Mutations in a nanobody directed at the flagellar protein FliS

The nanobody covered a largely helical surface of the bacterial flagellar protein FliS, where hydrophobic side chains lay among polar and charged ones. All the structures and changes in binding described here were computed, and none was measured at the bench.

FliS sequence: MTNPYDIYIKTDIETASPLKQIIMLYDKAIVSLKQAVEDIKNNRIKDKVENIHKATDIILALDAALDLEKGGEIAKNLKDLYNFAYNKLLEAHAKNDTELINDIIEILETLRSAWEEIESKS

Starting nanobody: EVQLVESGGGLVQPGGSLTLSCAASGFTIRGSLMAWYRQAPGKKRELVAGVFSPRLIEYMDSVKGRFTISRDNAKNSVYLQMNSLRAEDTAVYYCAAKDLSSLGLLYWGQGTLVTVSS

This is the structural model for those sequences.
């Protein structure tokens, strides 16, 4: 019953610092979305669906990992941002809207850079 | 120092219109999700509208079609055009910036009062 993909990801997460694990998830989501933009431009519909789903799955995982009790206002604000990004990705997916996907990438890249700055100071 | 200064509030009759303005200083709004919230007496503060880009705009259901949020990155300002105002729109309206470079840290303005009353 255990998914081999889940075992590999858990092993990677367990060997990296918590902040580095978050940054890796952002990188994976961003890469998937950049691929989805190219898939739309080249009419690769099946690949687009897979890449969007990878990104939305990662966003859901980031949302689920938030500690709303200990993370305070930042955790609540991130939860709102993840819900916003998730819903707008579903819209972009339905519309094949590459410019909307690029705006979501910009949000994720900015958040990713903020996490990296925090990690580099720790 | 980050500041958000709202203006444009006032007393208006039902069915009337107002434009709220928010001038930001101490940071550029380009990297922020800008929003308007409102709080009526005894109620929780609620999101009215948010904007990141022309493609990334959201509204609460009760204001869709009546309110329009916009931003002018060059003027470092955000606006809320409110049309067809109703008594239920009476509230203090707050400009907010969700700073993505600070993991979505919220900055708040002081608020501007909108009263919809005959």
């Amino acid at each position: 019953m255990t998914n081999p993909y889940d075992i590999y990801i858990k092993t990677d997460i367990e060997t990296a610092s918590p902040l580095k694990q978050i940054i890796m998830l952002y990188d994976k989501a961003i890469v998937s979305l950049k691929q989805a933009v190219e898939d739309i431009k080249n009419n690769r519909i099946k690949d687009k669906v897979e890449n969007i789903h990878k990104a939305t799955d990662i966003i859901l995982a980031l949302d689920a990992a938030l500690d709303l009790e200990k993370g305070g206002e930042i955790a609540k604000n991130l939860k709102d941002l993840y819900n916003f990004a998730y819903n707008k990705l579903l819209e972009a997916h339905a519309k094949n809207d590459t410019e909307l996907i690029n705006d979501i990438i910009e949000i994720l890249e900015t958040l990713r850079s903020a996490w990296e700055e925090i990690e580099s100071k720790s | 120092e980050v500041q958000l200064v709202e203006s444009g509030g006032g007393l208006v009759q039902p069915g009337g219109s107002l434009t709220l303005s928010c001038a930001a200083s101490g940071f550029t709004i380009r990297g922020s999700l800008m929003a308007w919230y409102r709080q009526a007496p005894g109620k929780k503060r609620e999101l009215v509208a948010g904007v990141f880009s022309p493609r990334l705009i959201e509204y609460m259901d009760s204001v869709k079609g009546r309110f329009t949020i916009s931003r002018d990155n060059a003027k470092n300002s955000v606006y809320l055009q409110m049309n067809s105002l109703r008594a239920e729109d009476t509230a203090v309206y707050y400009c907010a910036a969700k700073d993505l470079s600070s993991l979505g840290l919220l900055y708040w303005g002081q608020g501007t009062l909108v009263t919809v009353s005959s």

Residues are numbered sequentially along each chain, not by an antibody scheme. In the starting design, the nanobody's CDR2 loop lay against target residues including F84, K88 and D103, while CDR3 covered target I74, N77, L81 and W115. Each design was built on the current lead, initially the starting nanobody, and compared with it.

1. L56R replaced a CDR2 leucine that rested against target F84, K88, L100 and D103. Predicted binding was about the same, and the mutation was not kept. The arginine retained target L100 and formed salt bridges with target D97 and D103, while binder E58 paired with target K88. These charge pairs may have offset the lost packing.

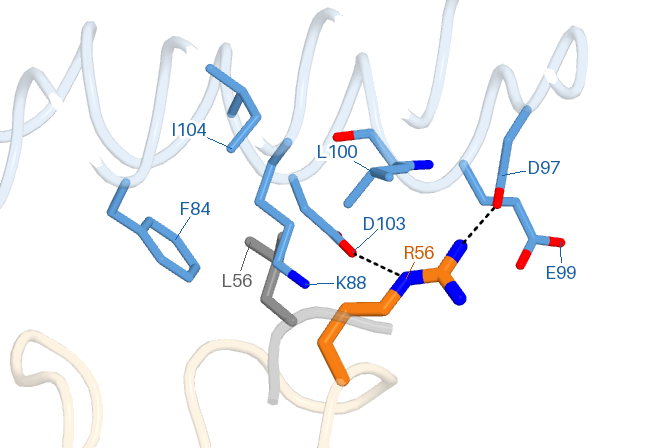
L56R is shown with the old side chain in gray, the new one in orange, and target residues including F84, K88, D97, L100 and D103 in blue. Here and below, any dashes link polar atoms that lie close in one sampled model; the discussion ignores those that don't recur across predictions.

2. F52Y added a hydroxyl to a CDR2 ring lying against target E106 and I107. The modelled interaction got stronger, and this design became the current lead. The tyrosine stayed on I107 and hydrogen-bonded to E106, probably suiting a spot where a hydrophobic side chain adjoins an acidic one.

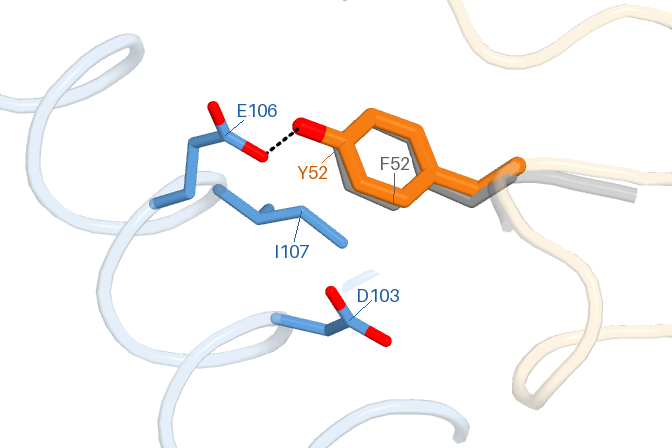
F52Y is shown beside target D103, E106 and I107.

3. S53T added a methyl group to the CDR2 serine that hydrogen-bonded to target D103. The calculation was indifferent, so serine stayed. Threonine preserved the bond and also leaned against D103, which apparently added little.

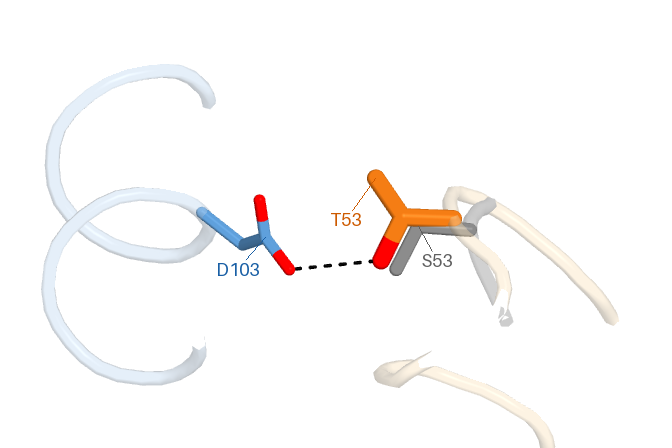
S53T is shown with target D103.

4. L106E placed an acid in CDR3, where leucine only grazed target N77. Computed binding hardly moved, and the current lead was retained. The glutamate lay against N77 but near the like charge of target E73, so a small gain and a small repulsion may have cancelled.

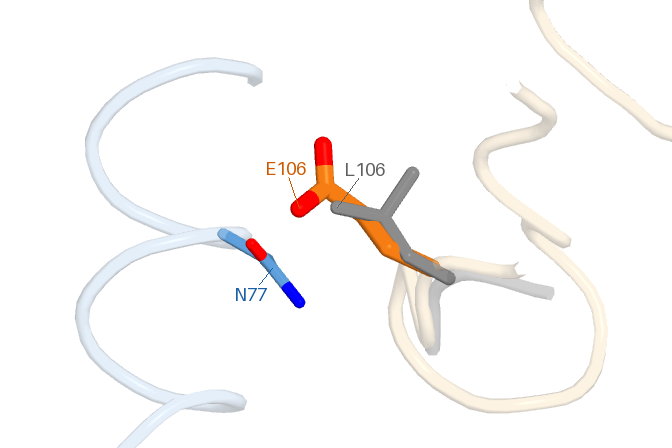
L106E is shown next to target N77.

5. Y52V exchanged the tyrosine contacting target E106 and I107 for a short, branched side chain. This design was predicted to bind far more weakly and was dropped. It could not be placed reliably on FliS, leaving its contacts unknown. Valine presumably lacked the reach of either aromatic ring.

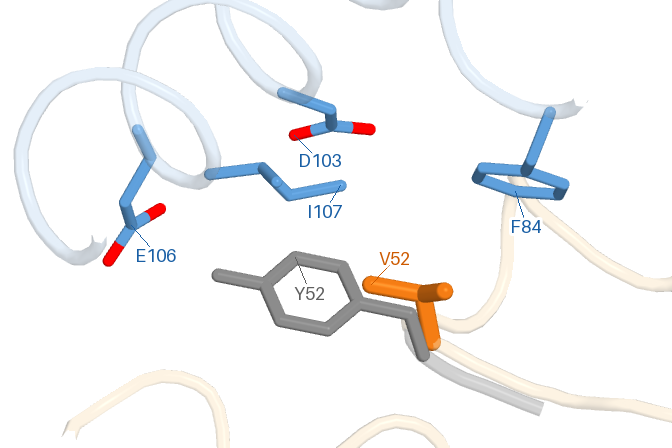
Y52V is shown with target F84, D103, E106 and I107.

6. L103T altered the CDR3 leucine nestled among target I74, A114, W115 and I118. The calculation strongly disfavored it, and leucine was kept. No dependable binding arrangement emerged. A shorter, polar side chain was probably a poor match for this hydrophobic pocket.

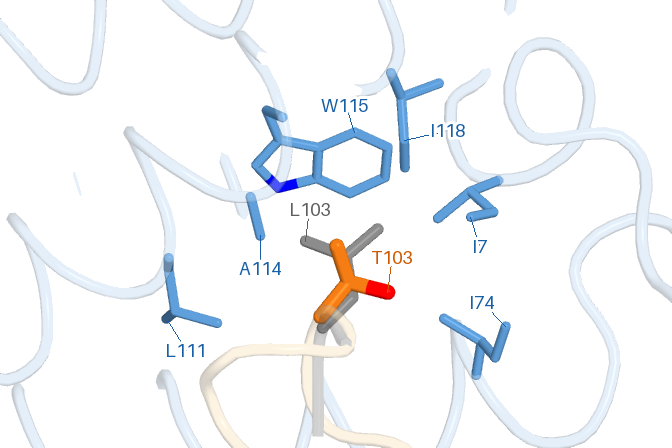
L103T is shown among target residues including I74, A114, W115 and I118.

7. L56I moved the branch point of a side chain that, in the current lead, touched target F84, K88, L100, D103 and I104. The mutation was computed to be favorable and was carried forward. Isoleucine kept only target F84, L100 and D103. Elsewhere, binder L33 in CDR1 reached target L81, and binder L105 left target I74. A small shift in how the nanobody sat may have mattered more than the local packing.

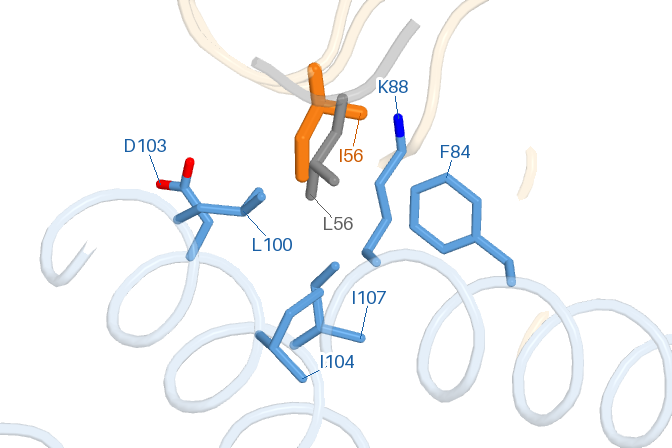
L56I is shown with target F84, K88, L100, D103, I104 and I107.

8. E58N removed the charge from a CDR2 residue that only brushed target F84 and K88. The design was predicted to bind more tightly and became the current lead. The asparagine had no consistent partner on FliS, so direct contacts did not explain the gain. Shedding a negative charge near a rather acidic surface may have helped.

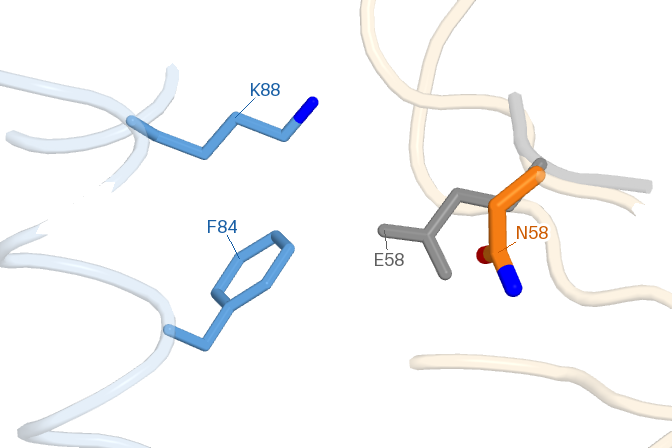
E58N is shown near target F84 and K88.

9. K98Y put an aromatic ring in place of a CDR3 lysine resting on target L81. The modelled interaction was essentially unchanged, and lysine remained. Tyrosine touched target N77, D80 and L81 and hydrogen-bonded to D80, while the backbone of binder I57 bonded to target K88. Additional contacts thus did not ensure tighter predicted binding.

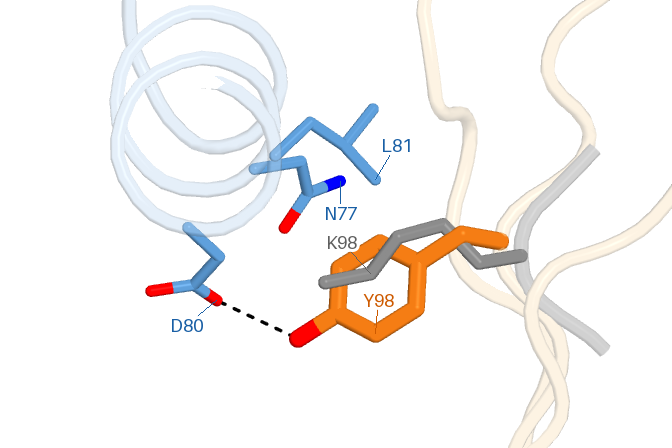
K98Y is shown against target N77, D80 and L81.

10. G104Y introduced a large side chain at the CDR3 glycine whose backbone hydrogen-bonded to target N77. It was predicted to destabilize the complex greatly and was discarded. The tyrosine lay on target N77 and L81, but the backbone bond disappeared, and binder K98 lost touch with L81. Glycine's small size and flexibility probably let the loop approach the helix closely.

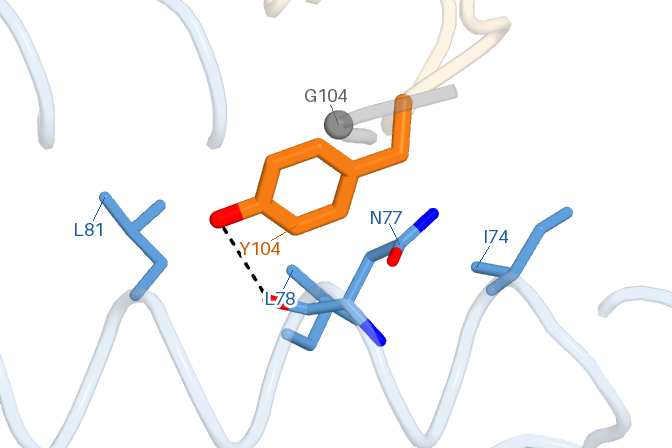
G104Y is shown with target I74, N77, L78 and L81.

11. I56V trimmed a carbon from the isoleucine touching target F84, L100 and D103. The modelled interaction got weaker, so the current lead stood. Valine kept F84 and D103 but lost target L100, and binder L33 parted from target L81. The cost may have come from altered seating of the nanobody, though the contacts did not establish a cause.

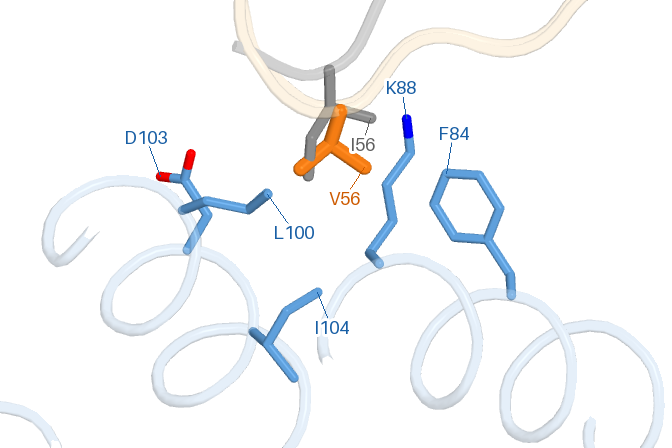
I56V is shown beside target F84, K88, L100, D103 and I104.

12. R55N replaced a CDR2 arginine that lay along target E99 and L100 and formed a salt bridge with target D103. The change was computed to be unfavorable and was not adopted. Asparagine offered only a hydrogen bond to D103, although binder K98 gained a salt bridge with target D80. Arginine's length and positive charge likely suited this acidic patch better.

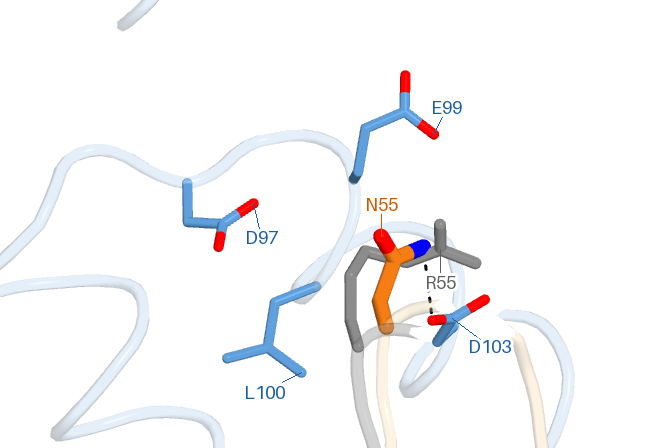
R55N is shown with target D97, E99, L100 and D103.

13. L106E was made again, now in a lead whose leucine lightly touched target E73 and N77. Predicted binding stayed level, and leucine was retained. As before, glutamate met N77 while sitting close to the negative E73, suggesting a tolerant position at the rim of the interface.

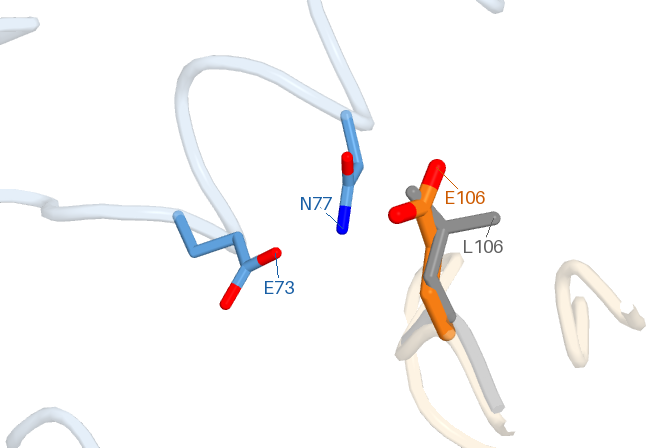
L106E is shown near target E73 and N77.

14. S53R swapped the serine hydrogen-bonded to target D103 for a long, positive side chain. Much weaker binding was predicted, and the mutation was rejected. The arginine touched D103 and paired with target E106, but the hydrogen bond was gone, and binder R55 switched its salt bridge from target D103 to D97. The added bulk probably disrupted the polar network around D103, which the smaller threonine had preserved.

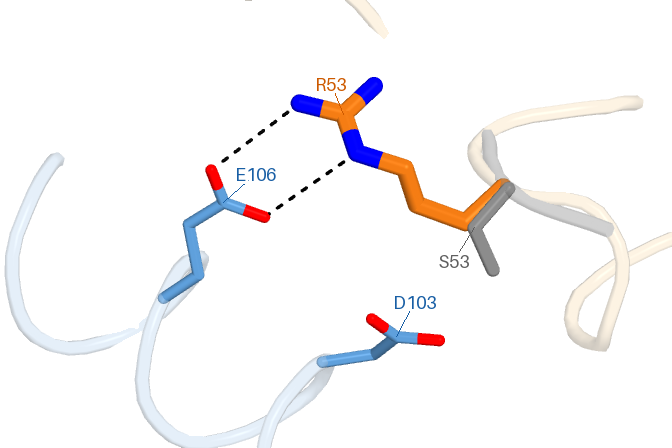
S53R is shown with target D103 and E106.

15. L103M substituted a flexible, unbranched side chain for the leucine held by target I74, A114, W115 and I118. It was disfavored by the calculation and left behind. Methionine kept the other partners but lost I118. Its penalty was milder than threonine's, suggesting that the pocket rewarded both hydrophobicity and leucine's shape.

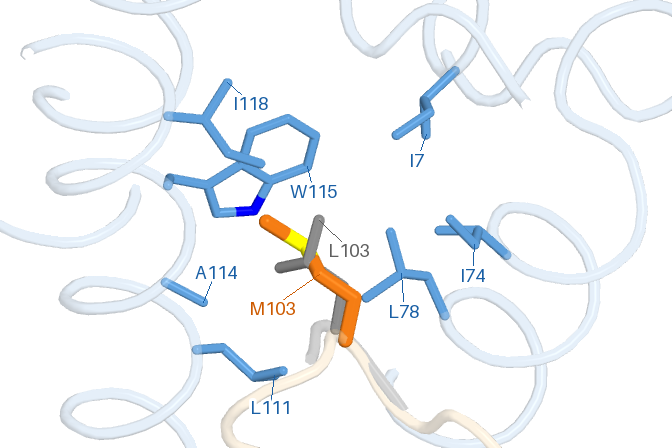
L103M is shown among target residues including I74, A114, W115 and I118.

16. L100F enlarged the binder's CDR3 leucine that sat against target L81, I107, T110 and L111. The computed effect was neutral, so leucine stayed. Phenylalanine had the same partners, while binder L33 and K98 both lost target L81. The site seemed to accommodate the ring without profiting from it.

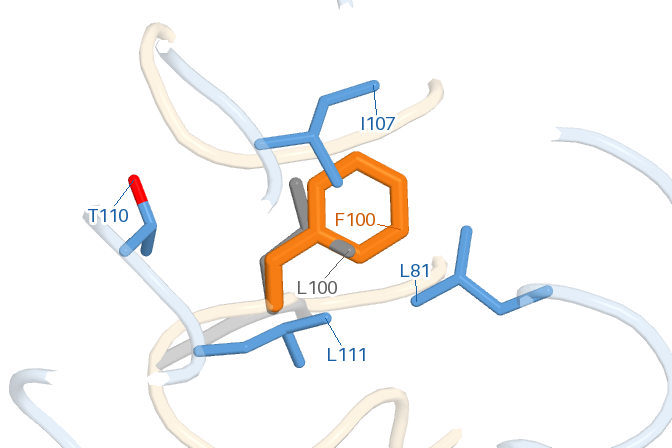
Binder L100F is shown against target L81, I107, T110 and L111.

17. I56A cut the isoleucine contacting target F84, L100 and D103 back to a methyl group. The mutation was predicted to stabilize the complex, making this design the current lead. Alanine touched only F84, but binder Y52 gained target F84 and D103, and the backbone of binder I57 hydrogen-bonded to target K88. In CDR3, K98 lost target L81 and L100 lost target L111. The small side chain may have let CDR2 settle closer, although valine's result showed that size alone did not govern this position.

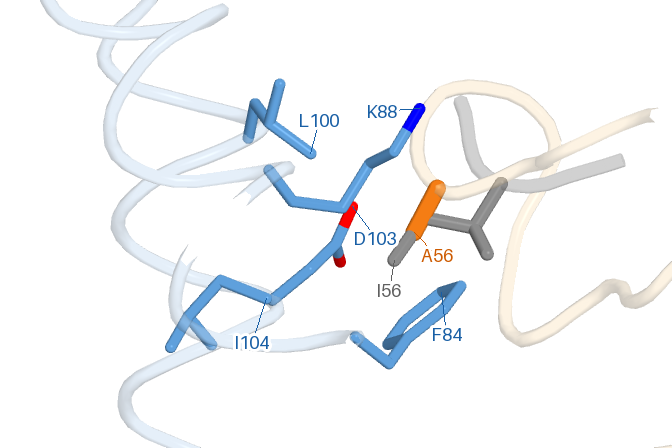
I56A is shown with target F84, K88, L100, D103 and I104.

The best design overall differed from the start by F52Y+L56A+E58N and was predicted to bind far more tightly, with a confidently modelled interface.

Final nanobody: EVQLVESGGGLVQPGGSLTLSCAASGFTIRGSLMAWYRQAPGKKRELVAGVYSPRAINYMDSVKGRFTISRDNAKNSVYLQMNSLRAEDTAVYYCAAKDLSSLGLLYWGQGTLVTVSS

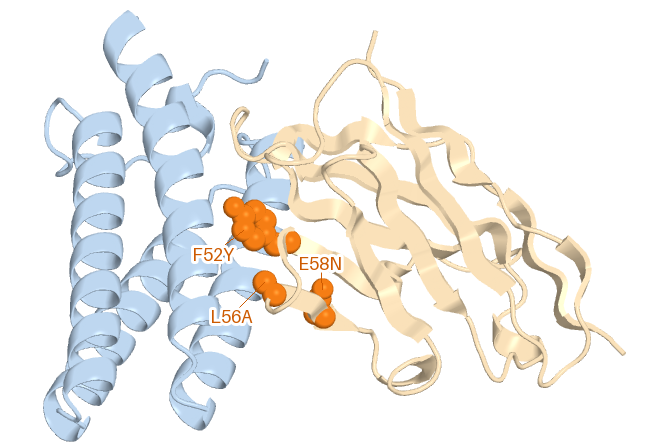
The whole final complex is shown with FliS in pale blue, the nanobody in pale orange, and the side chains that differ from the start as orange spheres.

Taken together, the predictions favored a binder that met the hydrophobic part of this surface with CDR3 and the acidic part with CDR2. In CDR3, they favored leucine at 103 in the pocket formed by target I74, A114, W115 and I118, and glycine at 104 for the backbone bond to target N77. Binder position 100 accepted either leucine or phenylalanine, and the substitutions tried at 98 and 106 made little difference.

In CDR2, the predictions favored an aromatic ring at 52, preferably tyrosine bonded to target E106, with a small hydroxyl-bearing residue at 53 and arginine at 55, both engaging target D103. Alanine fared best at binder position 56, beside target F84, and neutral asparagine was preferred to glutamate at 58. The changes most to be avoided, by their computed cost, were bulk at binder positions 53 or 104, loss of the ring at 52, and a short polar residue at 103.